An arginine on one of the target's loops is a busy meeting point: the starting binder lays an aromatic ring against it and reaches for its charge with acidic side chains. The target is a RelE/ParE family toxin from a type II toxin-antitoxin system in Oxalobacter, and the binder is a helical miniprotein of 94 residues. Every structure and outcome here is a computed prediction, untested at the bench.

Target sequence: MPKKKKLMWTRLALNDRNELFYAHADRDEAIFTDEAIDEVAEKLVTPTETGFPGRVKGTMEAGISDQLVLVYDSTDSQIRILRILSTASLP

Starting binder: SKKTLEELLDIARNGDPNLSTEDVEKEVAEFLLDNAAEVESLARSTEDEDLLFDLKILLASAFAYADSPKGVAESDIEALERLSDVVGEPPRHQ

The binder's third helix supplies most of the interface, spanning the target's strands around D73, L82 and R83 and the loop bearing that arginine, R55. Each trial makes substitutions in the template, meaning the best binder so far.

Trial 1 is A60L/S84R. Binder A60, on helix 3, grazes target V56, R83 and L85, while S84, on helix 4, hydrogen-bonds to the backbone of target K57. Once assessed, the variant is predicted to underperform the template badly. No reliable bound structure emerges. Either larger side chain might crowd the interface.

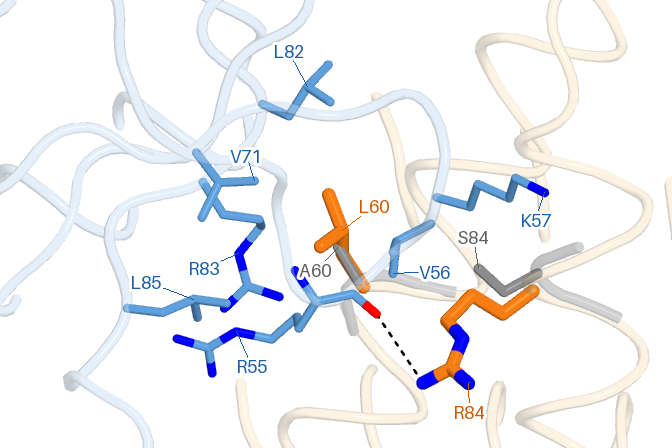
A60L/S84R near target V56, K57, R83 and L85, with old side chains gray, new ones orange and target residues blue. Only one of the repeated predictions is pictured each time, with dashes for its possible hydrogen bonds; the text counts only contacts that most of the models share.

Trial 2 is N14Q/I57R. On helix 1, N14 rests against target R11, and on helix 3, I57 meets target L82. The variant is likely to bind far less avidly than the template. Its position on the target is uncertain, but putting a long, charged arginine against a leucine is a plausible cost.

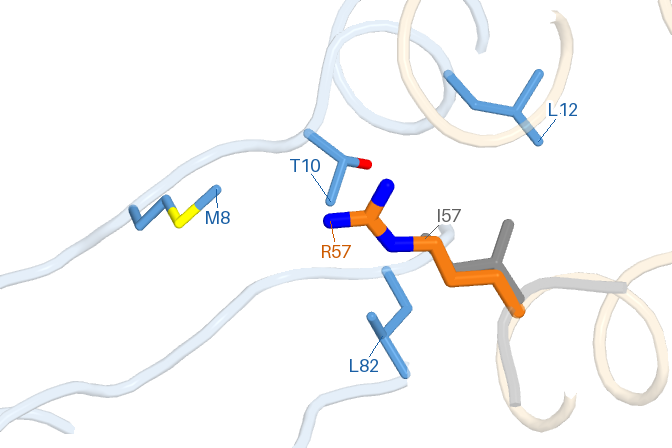
I57R beside target M8, T10, L12 and L82.

Trial 3, R13S/A60Q, changes a helix 1 arginine that brushes target R11 and L12, along with the alanine near target V56. If we introduce the pair, we should see looser binding. Q60 presses on target V56, V71 and L85, but binder T21 loses its hydrogen bond to target E19, and binder E25 and S61 let go of target R83. The glutamine may nudge the binder out of register, though S13 could contribute.

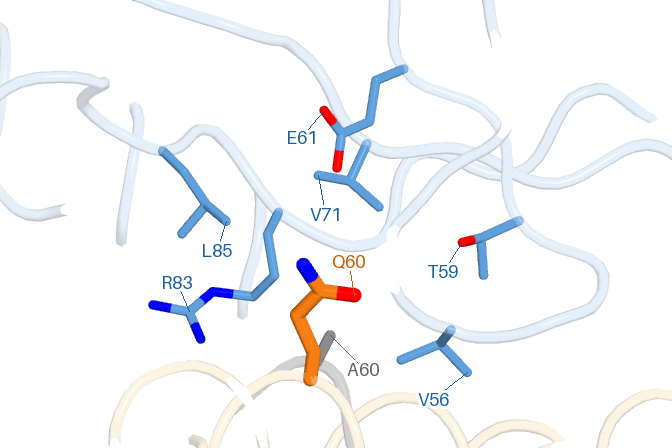
A60Q among target V56, V71, R83 and L85.

Trial 4 is F53D/A60W/S84N. F53, on helix 3, lies across target T10, D73, R80 and L82, while A60 and S84 sit by target V56 and K57. Adding these substitutions should make binding much weaker. The complex cannot be modelled with confidence. Losing the ring at 53 and forcing one in at 60 are both reasonable suspects.

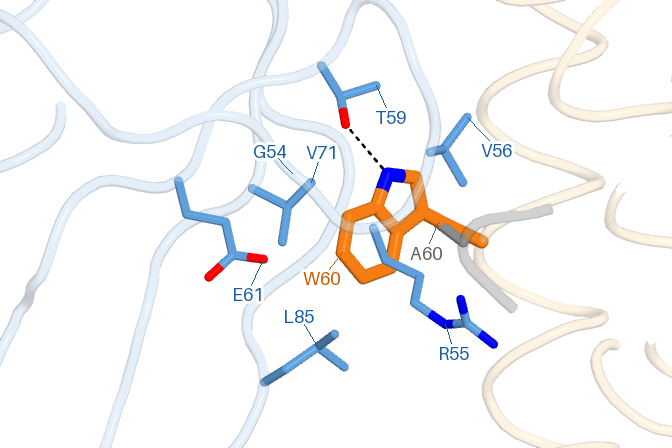
A60W with target V56, T59, V71 and L85.

Trial 5, R13N/F63Y, alters the arginine near target R11 and L12 and a helix 3 ring that leans on target R55 and V56. Introduced into the binder, it gives a predicted affinity that is severely compromised. Both new residues keep the old contacts, and binder N14 even gains a hydrogen bond to target R11, so the contacts do not explain the drop.

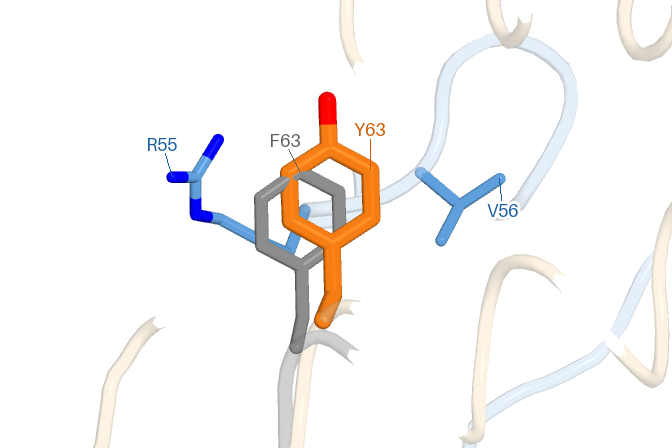
F63Y beside target R55 and V56.

Trial 6 is F63D/G88Q, replacing the same ring and a helix 4 glycine that skims target K57 and G58. Relative to the template, it is predicted to strongly disfavor complex formation. There is no dependable structure to inspect. Aspartate might complement target R55 in charge, but it would be a poor cover for the nonpolar V56.

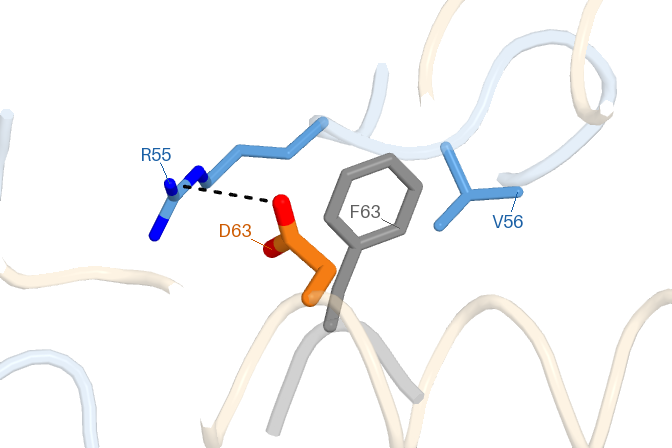
F63D beside target R55 and V56.

Trial 7 is A37D/F53L. A37, on helix 2, has no lasting target contact, whereas F53 covers the patch around target R80 and L82. On assessment, this binder is expected to fall far short of the template. L53 reaches only target R80, suggesting that a hydrophobic side chain also needs breadth here, although A37D may share the blame.

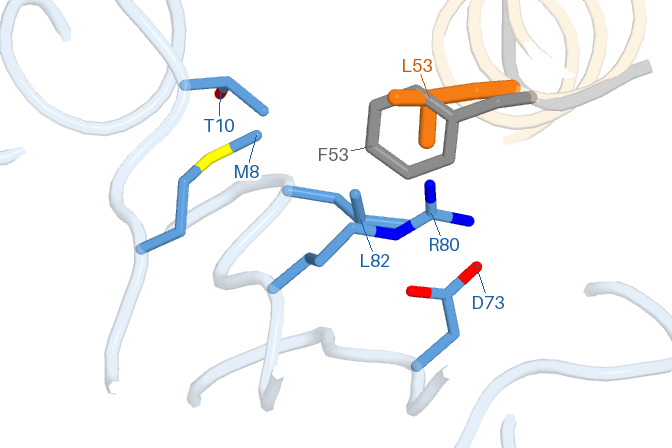
F53L with target T10, D73, R80 and L82.

Trial 8 is K56H/G88E. Binder K56, on helix 3, forms a salt bridge with target D73 while sitting near the like-charged R80, and G88 borders target K57 and G58. The variant is likely to bind much less avidly than the template. No convincing bound arrangement appears. Histidine, shorter and mostly neutral, probably cannot maintain the bridge.

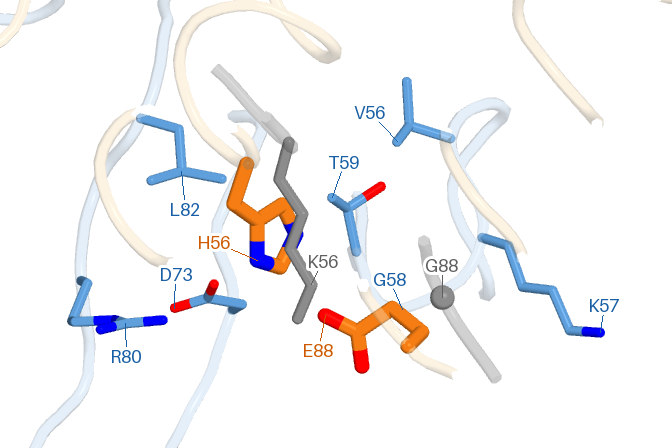
K56H/G88E with target K57, G58, D73 and R80.

Trial 9 is V24I/I57V/P91D. I57 touches target L82, while V24 on helix 2 and P91 on helix 4 have no regular partner on the target. If we introduce all three, we should see tighter binding, and this becomes the template. V57 still meets target L82, binder F53 now reaches target M8, and binder K56 settles against target V56 and T59. Trimming a methyl group may let helix 3 sit closer, but the other substitutions could act indirectly.

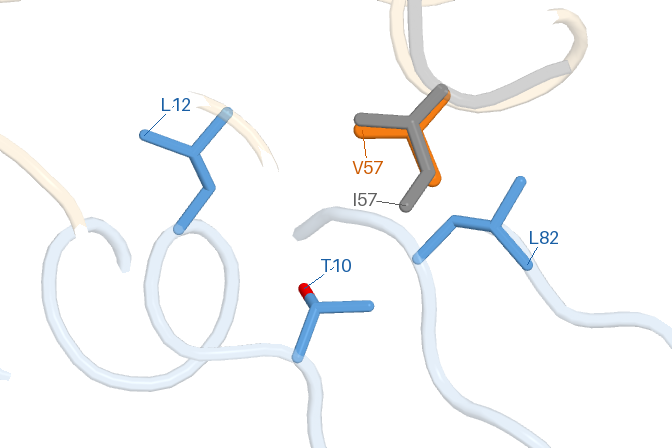
I57V near target T10, L12 and L82.

Trial 10 is A12D/F53K. A12, on helix 1, lightly contacts target T10 and L12, and F53 now spans target M8, T10, D73, R80 and L82. Adding the pair should make binding far weaker. K53 retains only target R80, and binder K56 slips off target V56, though binder D67 picks up target L90. Lysine seems a poor stand-in for a flat ring, especially beside an arginine.

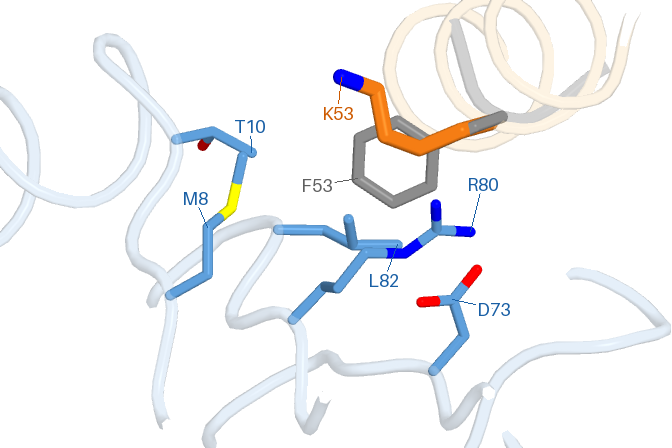
F53K with target M8, T10, D73, R80 and L82.

Trial 11 is E25D/P69T. E25, on helix 2, forms a salt bridge with target R83, while the loop residue P69 makes no sustained contact. Introduced together, they give an improved predicted affinity, and both join the template. D25 keeps the bridge, and nearby binder T21 gains packing against target N15, a hydrogen bond to D16 and a backbone hydrogen bond to E19. The shorter acid may draw helix 2 inward, though its effect cannot be separated from that of P69T.

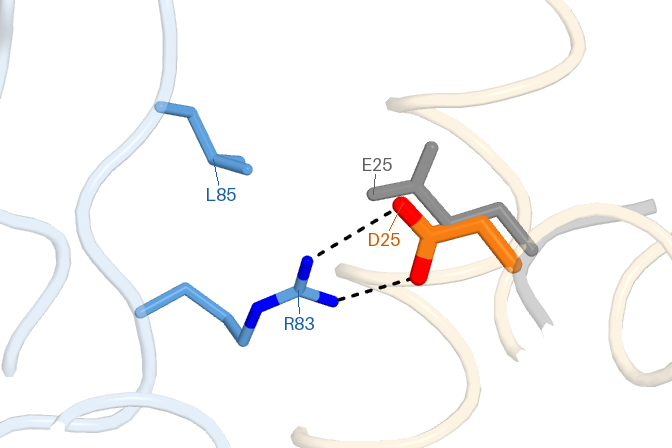
E25D near target R83 and L85.

Trial 12 is G15D/F63Y/E81D. G15, in a loop, grazes target R11, L12 and N15; F63 rests on target R55 and V56; and E81, on helix 4, pairs with that same R55. Relative to the template, the set seems in the model to disfavor complex formation. Y63 preserves the ring's contacts, but D81 loses the salt bridge and binder T21 loses its bond to target D16. Here aspartate may simply be too short.

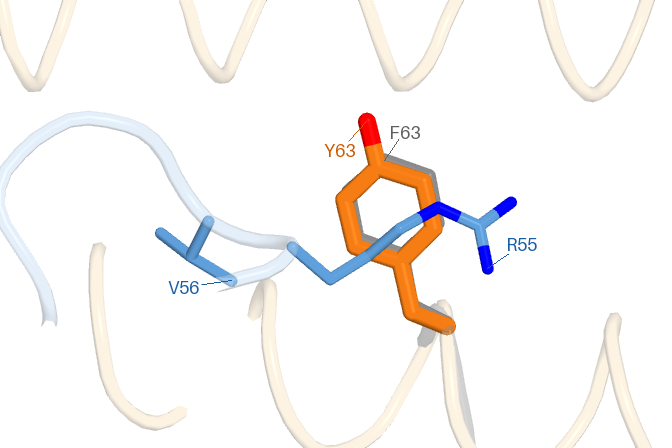
F63Y next to target R55 and V56.

Trial 13 is N14S/F53H/K56Y. N14 now only brushes target R11, F53 covers its patch around target L82, and K56 lies along target V56 and T59 while bridging to D73. Assessed against the template, the variant is predicted to do far worse. It has no trustworthy placement on the target. A smaller, more polar ring at 53 and the lost charge at 56 could each hurt.

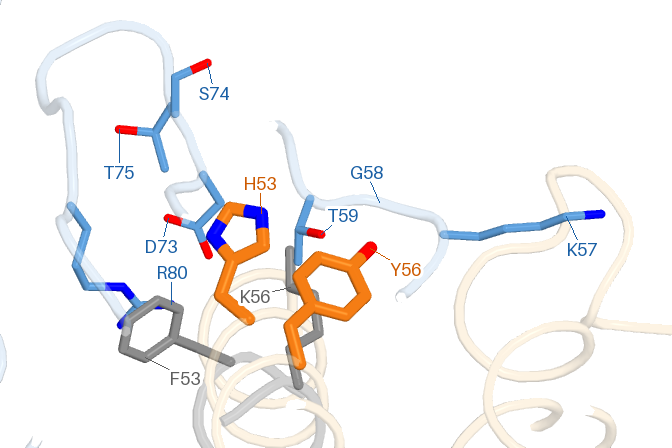
F53H/K56Y with target T59, D73 and R80.

Trial 14, K56I/F63R, replaces the lysine paired with target D73 and the ring on target R55 and V56. This variant is likely to bind far less avidly than the template. I56 makes only glancing contact with target T59 and L82. R63 keeps the packing and gains a salt bridge to target E61, but brings positive charge close to R55. Binder T21 also loses hydrogen bonds, and binder V57 leaves target L82. The new bridge apparently cannot repay these costs.

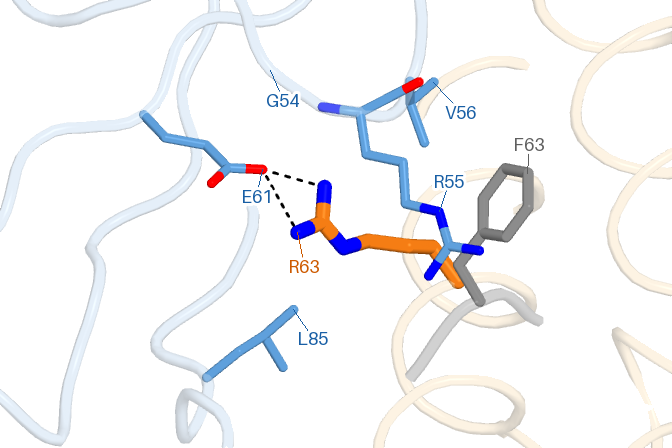
F63R with target R55, V56 and E61.

Trial 15 is F63Y/S68H, changing the ring on target R55 and V56 and a helix 3 serine that just reaches target S89. If we introduce both, we should see roughly steady binding, so the template stays. Y63 holds the same partners, while H68 meets target S86 and hydrogen-bonds to the backbone of A88. Tyrosine may be tolerated, or the histidine's gains may offset its cost.

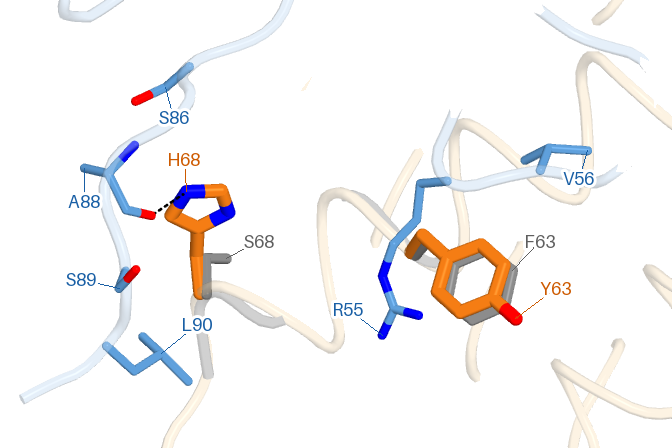
F63Y/S68H with target R55, V56, S86, A88 and S89.

Trial 16 is T21Q/P90A. T21, on helix 2, engages target N15, D16 and E19, while P90, on helix 4, has no consistent contact. Adding these substitutions should make binding tighter, and both are kept. Q21 retains those partners and adds a hydrogen bond to the backbone of target L12, although its side chain no longer hydrogen-bonds to E19. Binder K56 also gains a bond to the backbone of target G58. Glutamine's reach plausibly helps, but P90A may contribute too.

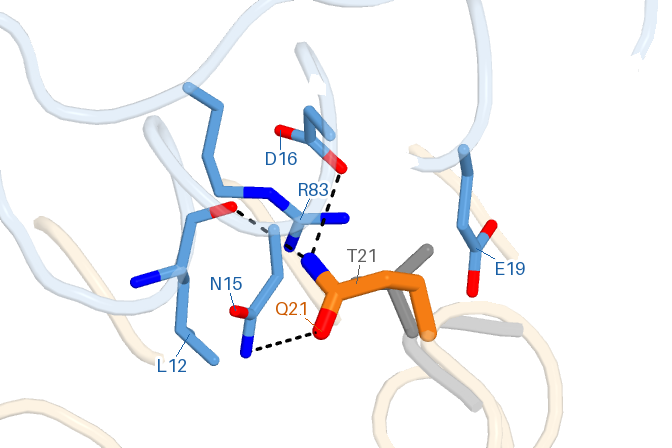
T21Q beside target L12, N15, D16 and E19.

That design is the best overall. It carries T21Q/V24I/E25D/I57V/P69T/P90A/P91D, has a confidently modelled interface, and is predicted to bind far better than the starting binder.

Final binder: SKKTLEELLDIARNGDPNLSQEDIDKEVAEFLLDNAAEVESLARSTEDEDLLFDLKVLLASAFAYADSTKGVAESDIEALERLSDVVGEADRHQ

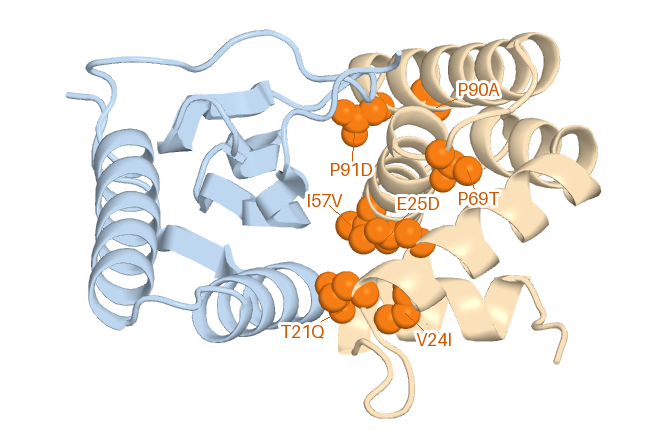
The final complex, with the target pale blue, the binder pale orange and side chains that differ from the start as orange spheres.

So what does this target want? Because substitutions always come in groups here, preferences at single positions are inferences. On binder helix 3, the predictions favor a broad phenylalanine at 53 over the target's strands, a lysine at 56 for target D73, a compact hydrophobic residue at 57 against target L82, a small one at 60, and an aromatic ring at 63 on target R55 and V56.

Around that core, they favor polar side chains of suitable length: glutamine at 21 along the target's helix, aspartate at 25 for target R83, and glutamate at 81 for target R55. The final model also pairs binder S61 with target R83, binder D67 with target R55, and binder S84 and D85 with target K57. The predictions argue against replacing the binder's F53 or K56, adding bulk at 60, or putting charge at 57 or 63, and they suggest caution at binder R13, whose replacements appear only in poorer designs.